# Recognizing the helices and strand edge of ParE with a nanobody

A surface that mixes greasy side chains, charges and exposed peptide groups poses a problem of solvation. A binder gains by covering the nonpolar parts, but it must offer a new partner to each polar group it strips of water. The plasmid stabilization system protein ParE from Burkholderiales presents such a surface, where helices lie beside a β-strand.

Target sequence: MAALQWYLSDGGPAVAARFGQAVEQATQLLASMPQLGTPSHASPTRGWPLKRFPFTLVYRVQGERLTVIAVAHQSREPGYWVGRG

Starting nanobody: DVQLVESGGGLVQPGGSLRLSCAASGFTFSSSMMGWFRQAPGKEREFIGAINLNARIEYYADSEQGRFTISRDNSKNTLYLQMNSLRPEDTAVYYCAKKRPGIVGPFLSRNYDYWGQGTLVTVSS

Structure prediction before any mutation:
């Protein structure tokens, strides 16, 4: 969370708006095609890298519900979100 | 008049649970993305999570590690935050917020145009 907050605050309003749009477009796509993300062998989660940003959406899908459980900086150790489910 | 009223805060021991509620009025609740934020003393307001209008997409801050669950009941115009496994670090004023229409992204407090007055959660032995 600190890395995301710093990135959005430091980048200014235009970067924050483009990031928000990227997240919205990705979550709409993944809600309709949840298998597109890269699966994790350690948990029932998948990853979706945000193309022009140093972040990966970590998400899971249960039925029709998509849950973004982390917006992970790509230099973070994979799997720190394992307790989420 | 848009109005958001949080309730359910209080004193709880570490490891305990609380369920916060946010009663909404003065707007079409079922057409709005809603969010939860908190502010600890001396800290900036922090994103906790958000939920879209039909509850099919939920977002959580990675720091919550699966302990918090957002839900909504559009028939009662109410937003909820279930908080489990509470720690002293969770002590803060918790705010519900209505996201601005036409602004994308759930993460920044400035993307939300209406806020409740907050409910205090204290996690202490």
């Amino acid at each position: 969370m600190a890395a995301l907050q710093w990135y959005l605050s430091d980048g200014g309003p235009a970067v924050a708006a483009r990031f928000g749009q990227a997240v919205e477009q990705a979550t709409q796509l993944l809600a309709s095609m949840p298998q597109l993300g890269t699966p994790s062998h350690a948990s029932p989660t998948r990853g979706w890298p945000l193309k022009r940003f140093p972040f990966t959406l970590v998400y899971r899908v249960q039925g029709e519900r998509l849950t973004v459980i982390a917006v992970a900086h790509q230099s973070r150790e994979p799997g720190y979100w394992v307790g989420r489910g | 008049d848009v109005q958001l009223v949080e309730s359910g805060g209080g004193l709880v021991q570490p490891g305990g649970s609380l369920r916060l509620s946010c009663a909404a009025s003065g707007f079409t609740f079922s057409s709005s993305m809603m969010g939860w934020f908190r502010q600890a003393p001396g800290k900036e307001r922090e994103f906790i999570g958000a939920i879209n209008l039909n509850a099919r997409i939920e977002y959580y801050a990675d720091s919550e590690q699966g302990r918090f669950t957002i839900s909504r009941d559009n028939s009662k115009n109410t937003l909820y935050l279930q908080m489990n496994s509470l720690r002293p670090e969770d002590t803060a004023v918790y705010y519900c917020a209505k996201k601005r229409p036409g602004i994308v992204g759930p993460f920044l407090s400035r993307n939300y145009d209406y806020w409740g007055q907050g409910t205090l959660v204290t996690v202490s032995s």

All structures and binding outcomes here are computational estimates, and none has been measured. Residues are numbered sequentially along each chain, without an antibody numbering scheme. Every mutation is in the binder, and each design is compared with the working design, the best up to that point.

## The CDR2 strand and the flank of CDR3

The predicted interaction between the target and the Y59E variant suffers greatly. In the starting nanobody, Y59 of CDR2 rests against target V23, T27 and V68 and forms a hydrogen bond to T27, touching both helix and strand. The glutamate variant yields no reliable binding pose. It probably pays twice, by losing the ring and by bringing a charge onto a largely nonpolar patch.

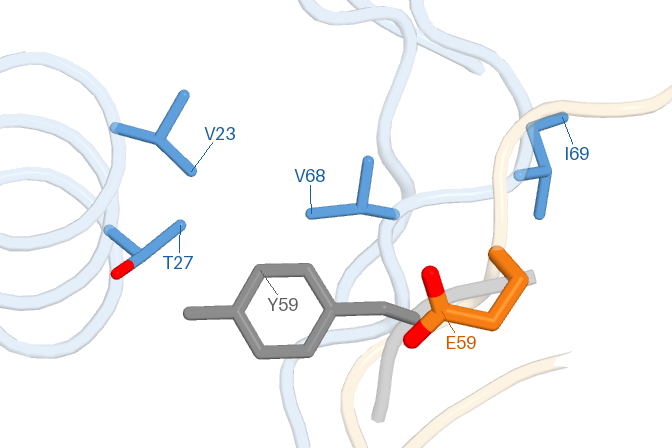
Y59E laid onto the earlier design's pose near target V23, T27, V68 and I69, with the old side chain gray, the new one orange and target residues blue. Here and below, any dashes link polar atoms that lie close in one sampled model; the text goes by what most predictions agree on, which may be fewer bonds.

With R110Y, in CDR3, the binder's modelled hold on the target is neither tighter nor looser. The arginine only grazes target G12, P13 and A16, and the tyrosine makes no consistent contact. Little seems to be at stake at this edge, and R110 stays.

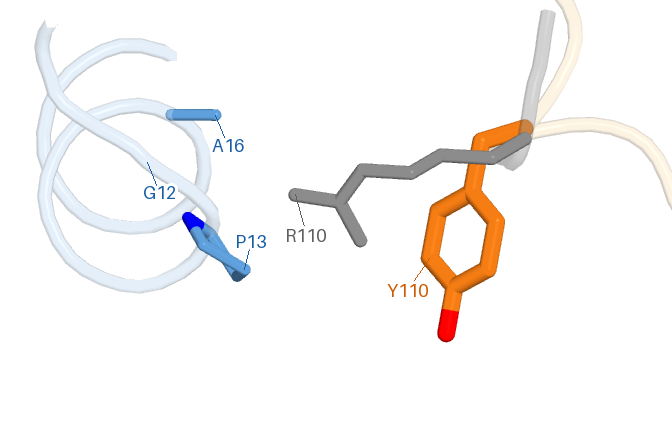
R110Y beside target G12, P13 and A16.

R56W, in CDR2, pushes predicted binding downward. The arginine forms a salt bridge with target E64, while its backbone hydrogen-bonds to that of target L66. The tryptophan variant cannot be placed with confidence, so this design alone cannot separate the cost of lost charge from that of a bulky ring.

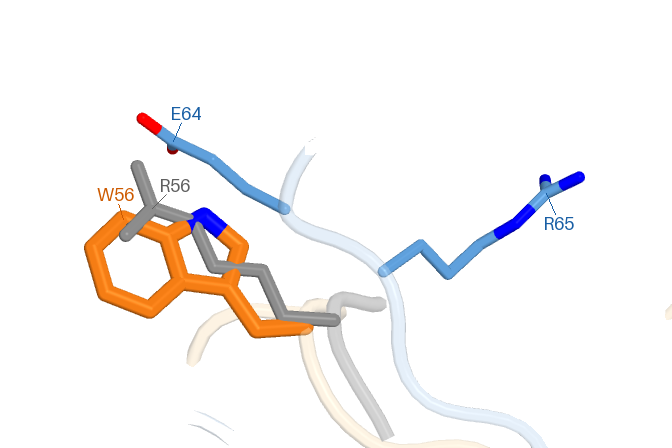
R56W beside target E64 and R65.

## The helical face and the side chains around it

The Y59R variant is predicted to bind the target far worse. No dependable pose emerges to replace the tyrosine's contacts with target V23, T27 and V68. Since a positive charge fares as poorly as a negative one, the patch appears to need something neither supplies, plausibly a flat, uncharged surface.

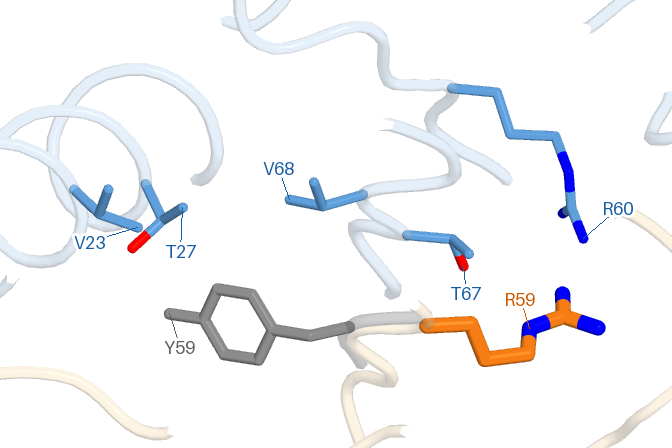
Y59R laid onto the earlier design's pose, with target V23, T27, R60, T67 and V68.

Carrying F107V, the modelled complex appears much less stable than that of the working design. F107 reaches from CDR3 into a hydrophobic pocket made by target L4, F19, V23 and V71. Valine is also nonpolar, yet the variant finds no convincing pose, perhaps because so short a side chain leaves the pocket unfilled.

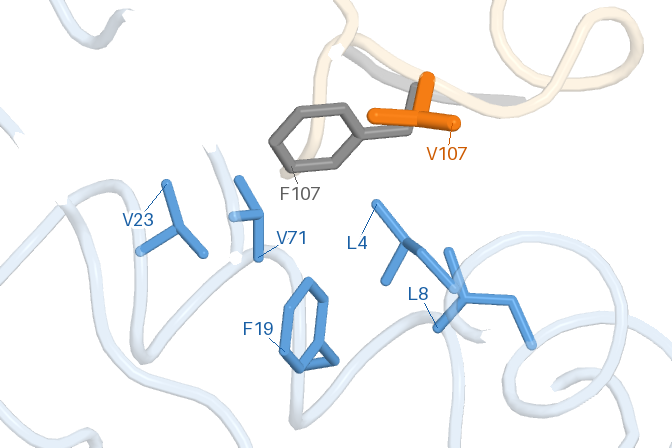
F107V laid onto the earlier design's pose, with target L4, L8, F19, V23 and V71.

The computed interaction between the target and the Y59S variant suffers badly. Serine keeps a hydroxyl and adds no charge, but it lacks the ring that covers target V23 and V68 and carries the tyrosine hydroxyl toward T27. The pose becomes uncertain, suggesting that charge alone does not explain the other losses at this position.

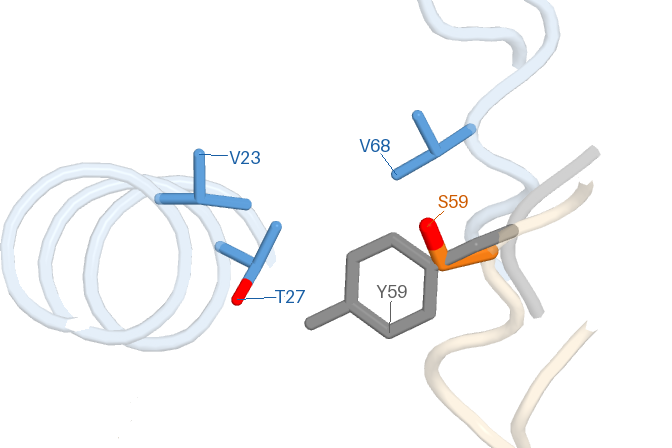
Y59S beside target V23, T27 and V68.

With F107I, the binder's predicted hold is far looser. Isoleucine offers more hydrocarbon than valine, but again no trustworthy pose replaces the packing against target L4, F19, V23 and V71. The pocket seems to call for the reach and flat shape of a ring, which neither β-branched residue has.

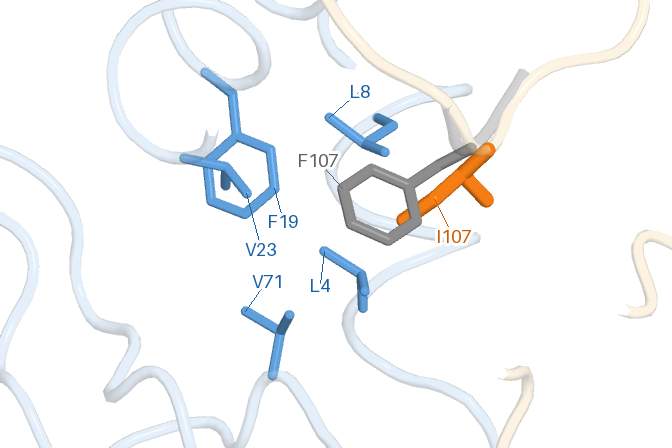
F107I among target L4, L8, F19, V23 and V71.

G105N, in CDR3, pushes computed binding sharply downward. The glycine merely brushes target G20, and the asparagine variant has no well-defined pose. So faint a contact does not explain the loss. Glycine may matter because it leaves room for a close approach, or because it permits an unusual bend in the loop.

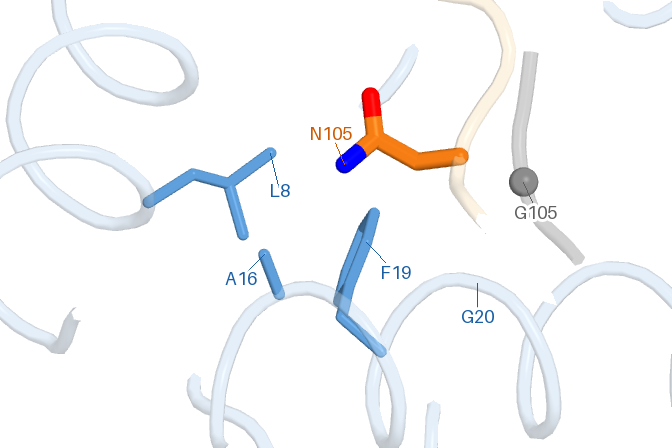
G105N near target L8, A16, F19 and G20.

The G105Y variant is expected to bind far worse. The glycine's light touch on target G20 again gives way to an unresolved pose. A modest polar side chain and a large aromatic one both do badly, which points to a limit of space or backbone geometry. The starting nanobody remains the working design.

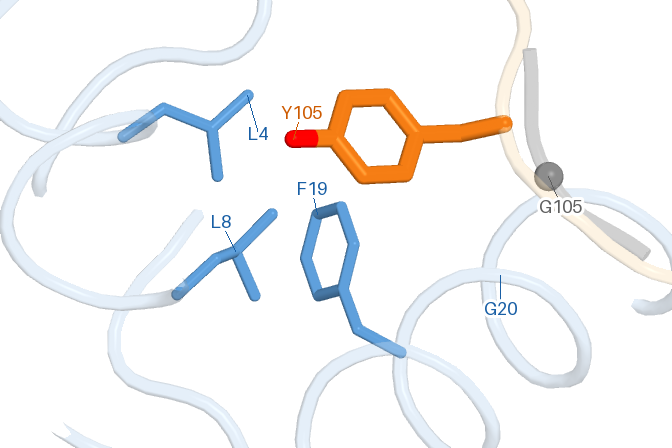
G105Y near target L4, L8, F19 and G20.

## The strand edge and its charges

Carrying R56M, the modelled complex appears about as stable as that of the working design. Methionine gives up the salt bridge but lies against target E64, and the backbone hydrogen bond to target L66 survives. The charge thus looks dispensable, making bulk or shape the likelier trouble with tryptophan. R56 is retained.

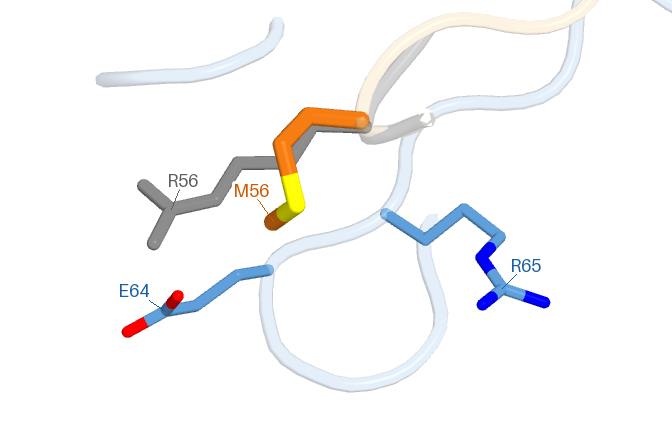
R56M beside target E64 and R65.

The predicted interaction between the target and the E58D variant benefits. Either acid at this CDR2 position packs against target R65 and T67, forms a salt bridge with R65, and pairs its backbone with target L66 and V68. Aspartate, shorter by one methylene, adds a hydrogen bond to T67, and the backbone of binder framework residue I70 gains one to target R65. The shorter arm may draw these polar groups into a better arrangement in this setting. E58D enters the working design.

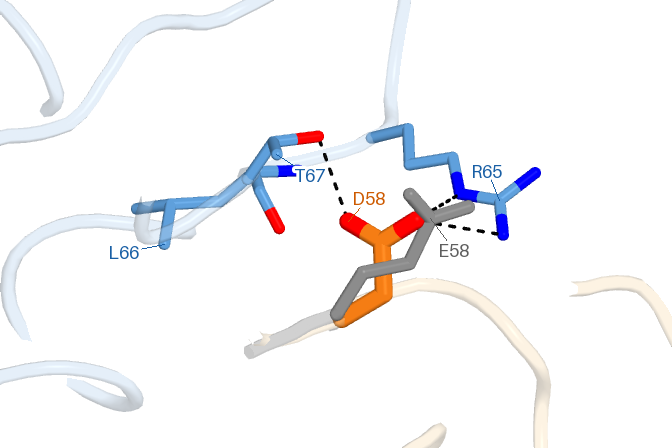
E58D against target R65, L66 and T67.

With D58Y, the binder's computed hold is looser. Tyrosine preserves the backbone pairing and the packing against target R65 and T67. It loses the salt bridge to R65 and the hydrogen bond to T67, and the bond from binder I70 to target R65 also disappears. Covering this polar spot seems a poor substitute for matching its charge.

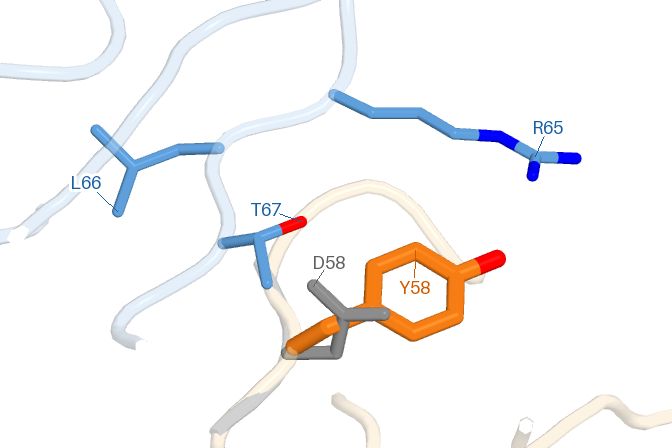
D58Y against target R65, L66 and T67.

I51T, in CDR2, pushes predicted binding downward. The isoleucine only skims target R65, and threonine has no lasting contact with the target. Elsewhere, binder D58 loses its packing and hydrogen bond with target T67, although binder Y59 regains a contact with target V23 that had lapsed in the working design. I51 may act indirectly, bracing the strand that presents D58.

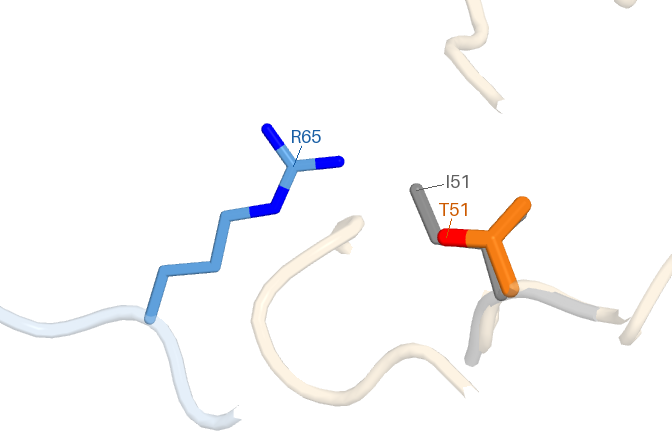
I51T near target R65.

The R56T variant is predicted to bind about as well as the working design, and is not adopted. Threonine loses the contact with target E64 but keeps the backbone hydrogen bond to target L66. Together with the methionine result, this suggests that position 56 contributes mainly through its backbone. An exposed salt bridge often adds little, because water already solvates both partners well.

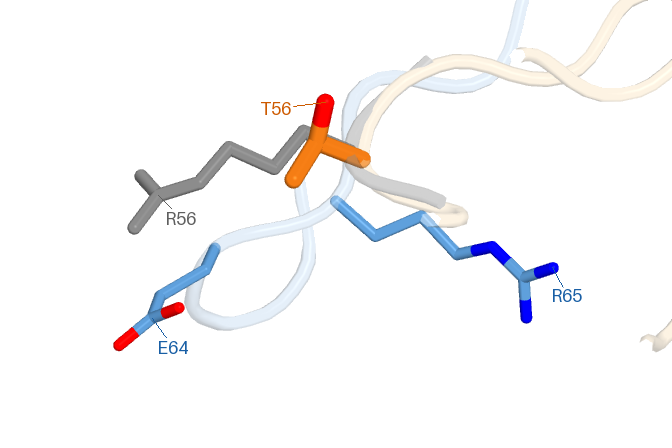
R56T beside target E64 and R65.

## Across the helices

Carrying Y59S, now alongside E58D, the modelled complex appears far less stable than that of the working design. In that design the tyrosine lies against target T27 and V68 and hydrogen-bonds to T27. Serine once more leaves no credible pose, so the added polar bonds at the strand apparently cannot make up for the ring.

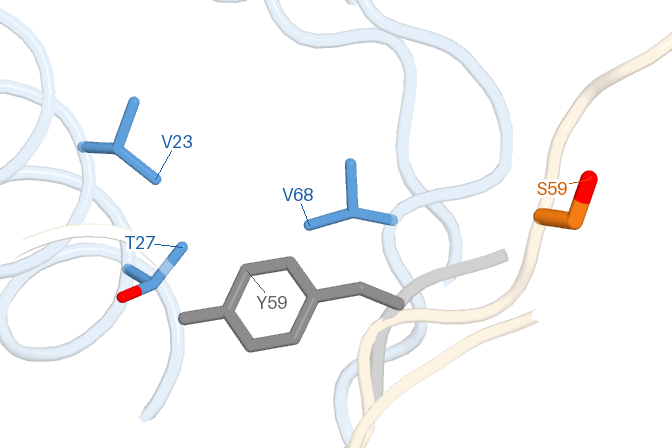
Y59S laid onto the earlier design's pose, with target V23, T27 and V68.

The computed interaction between the target and the L108S variant suffers. L108 of CDR3 leans on target L8, whereas serine makes no persistent contact. A small polar group presumably cannot shield that leucine from water as a hydrocarbon partner does.

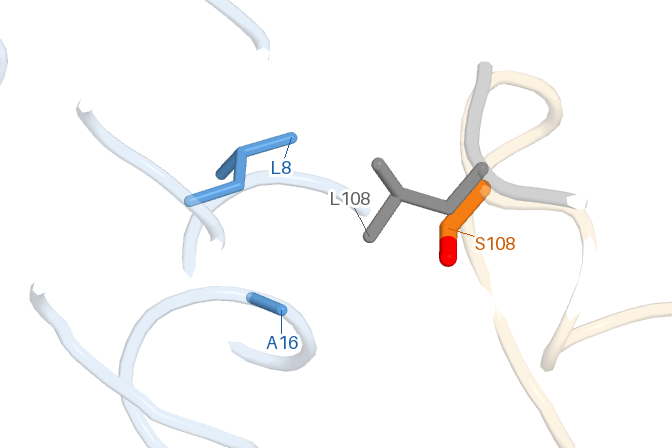
L108S near target L8 and A16.

With F107Y, the binder's predicted hold is tighter. Tyrosine keeps the ring's contacts with target L4, F19, V23 and V71 and also reaches target M1, while a hydrogen bond appears between its backbone and target Q5. Unlike valine and isoleucine, it preserves the aromatic shape, and its slightly longer reach may account for the gain. No hydrogen bond from the new hydroxyl is seen. The working design becomes E58D/F107Y.

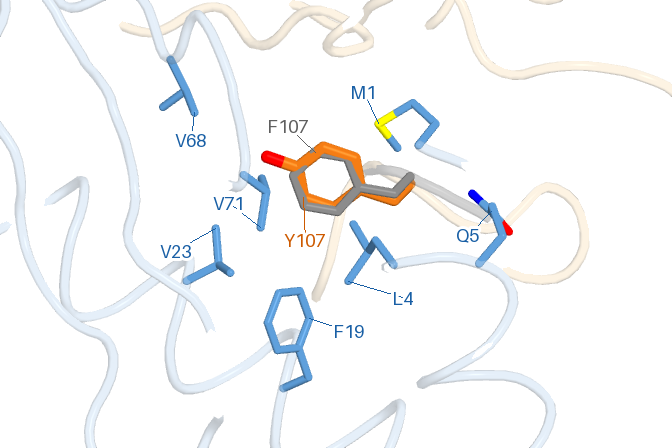
F107Y among target M1, L4, Q5, F19, V23, V68 and V71.

V104P, in CDR3, pushes modelled binding upward. Valine lies across target G20, Q21 and E24. Proline keeps to G20 and Q21, while target E24 now takes a hydrogen bond from the backbone of binder G105, and binder Y59 again meets target V23. Proline restricts backbone rotation and may hold the loop in a shape that suits the helix. V104P joins the working design.

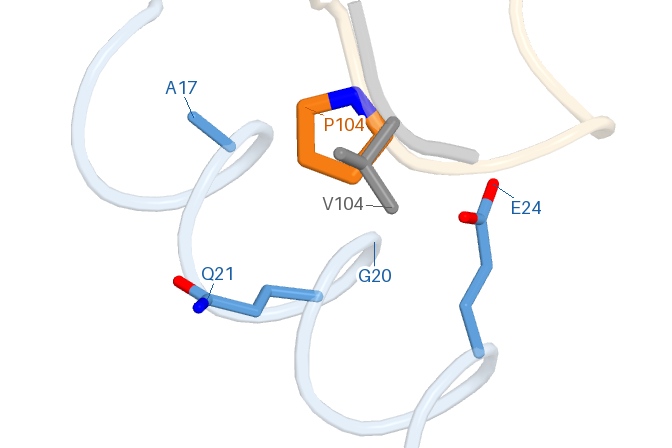
V104P against target A17, G20, Q21 and E24.

## The polar side of the strand

The D58E variant is predicted to bind about the same as the working design. Glutamate keeps the salt bridge and packing with target R65 and the backbone pairing with target L66 and V68. It loses contact with target T67, and the backbones of binder A55 and I70 lose their hydrogen bonds to target R65. These losses do not explain the level outcome. Aspartate's earlier advantage may depend on the rest of the interface, which now includes a changed CDR3. D58 stays.

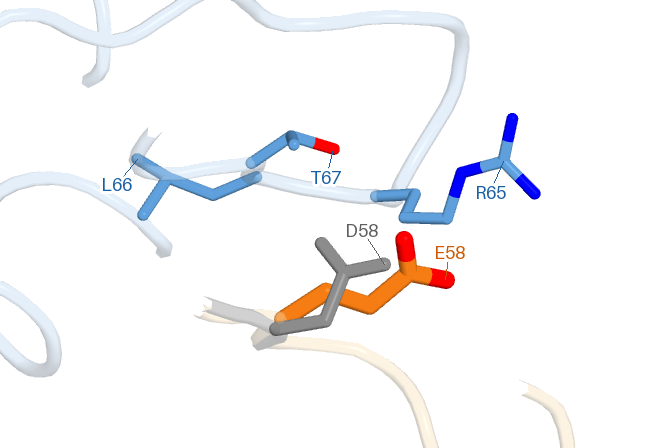
D58E against target R65, L66 and T67.

## The interface as a whole

The best design of the series is E58D/V104P/F107Y. Its interface is modelled with confidence, and it is predicted to bind far better than the starting nanobody.

Final sequence: DVQLVESGGGLVQPGGSLRLSCAASGFTFSSSMMGWFRQAPGKEREFIGAINLNARIDYYADSEQGRFTISRDNSKNTLYLQMNSLRPEDTAVYYCAKKRPGIPGPYLSRNYDYWGQGTLVTVSS

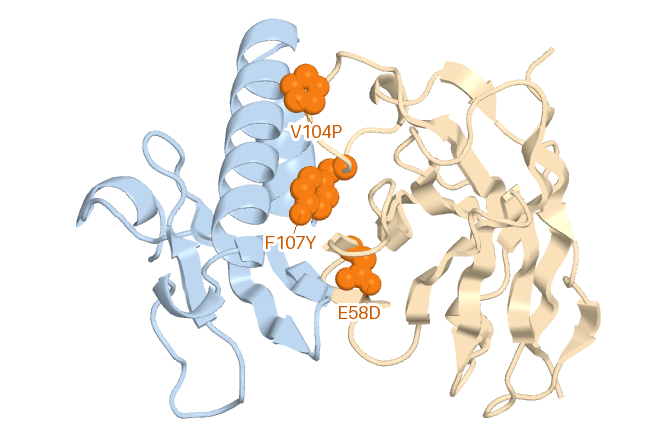
The final complex, with the target pale blue, the binder pale orange and the side chains of E58D/V104P/F107Y as orange spheres.

The predictions favor a binder anchored by aromatic rings at positions 59 and 107. Tyrosine at 59 spans target V23, T27 and V68, and the charged or small replacements tried are very costly. At 107, tyrosine outranks phenylalanine in the pocket of target L4, F19, V23 and V71, while valine and isoleucine fall far behind.

Along the target strand, the models favor backbone pairing through binder positions 56, 58 and 60, with an acid at 58 facing target R65. Aspartate does at least as well there as glutamate, and better than tyrosine. Position 56 accepts arginine, methionine or threonine, but tryptophan is best avoided.

Around these anchors, the predicted preference is for proline at 104, glycine at 105, and nonpolar side chains at 51 and 108, while 110 tolerates either arginine or tyrosine. The changes most disfavored are removing either anchoring ring and placing asparagine or tyrosine at 105.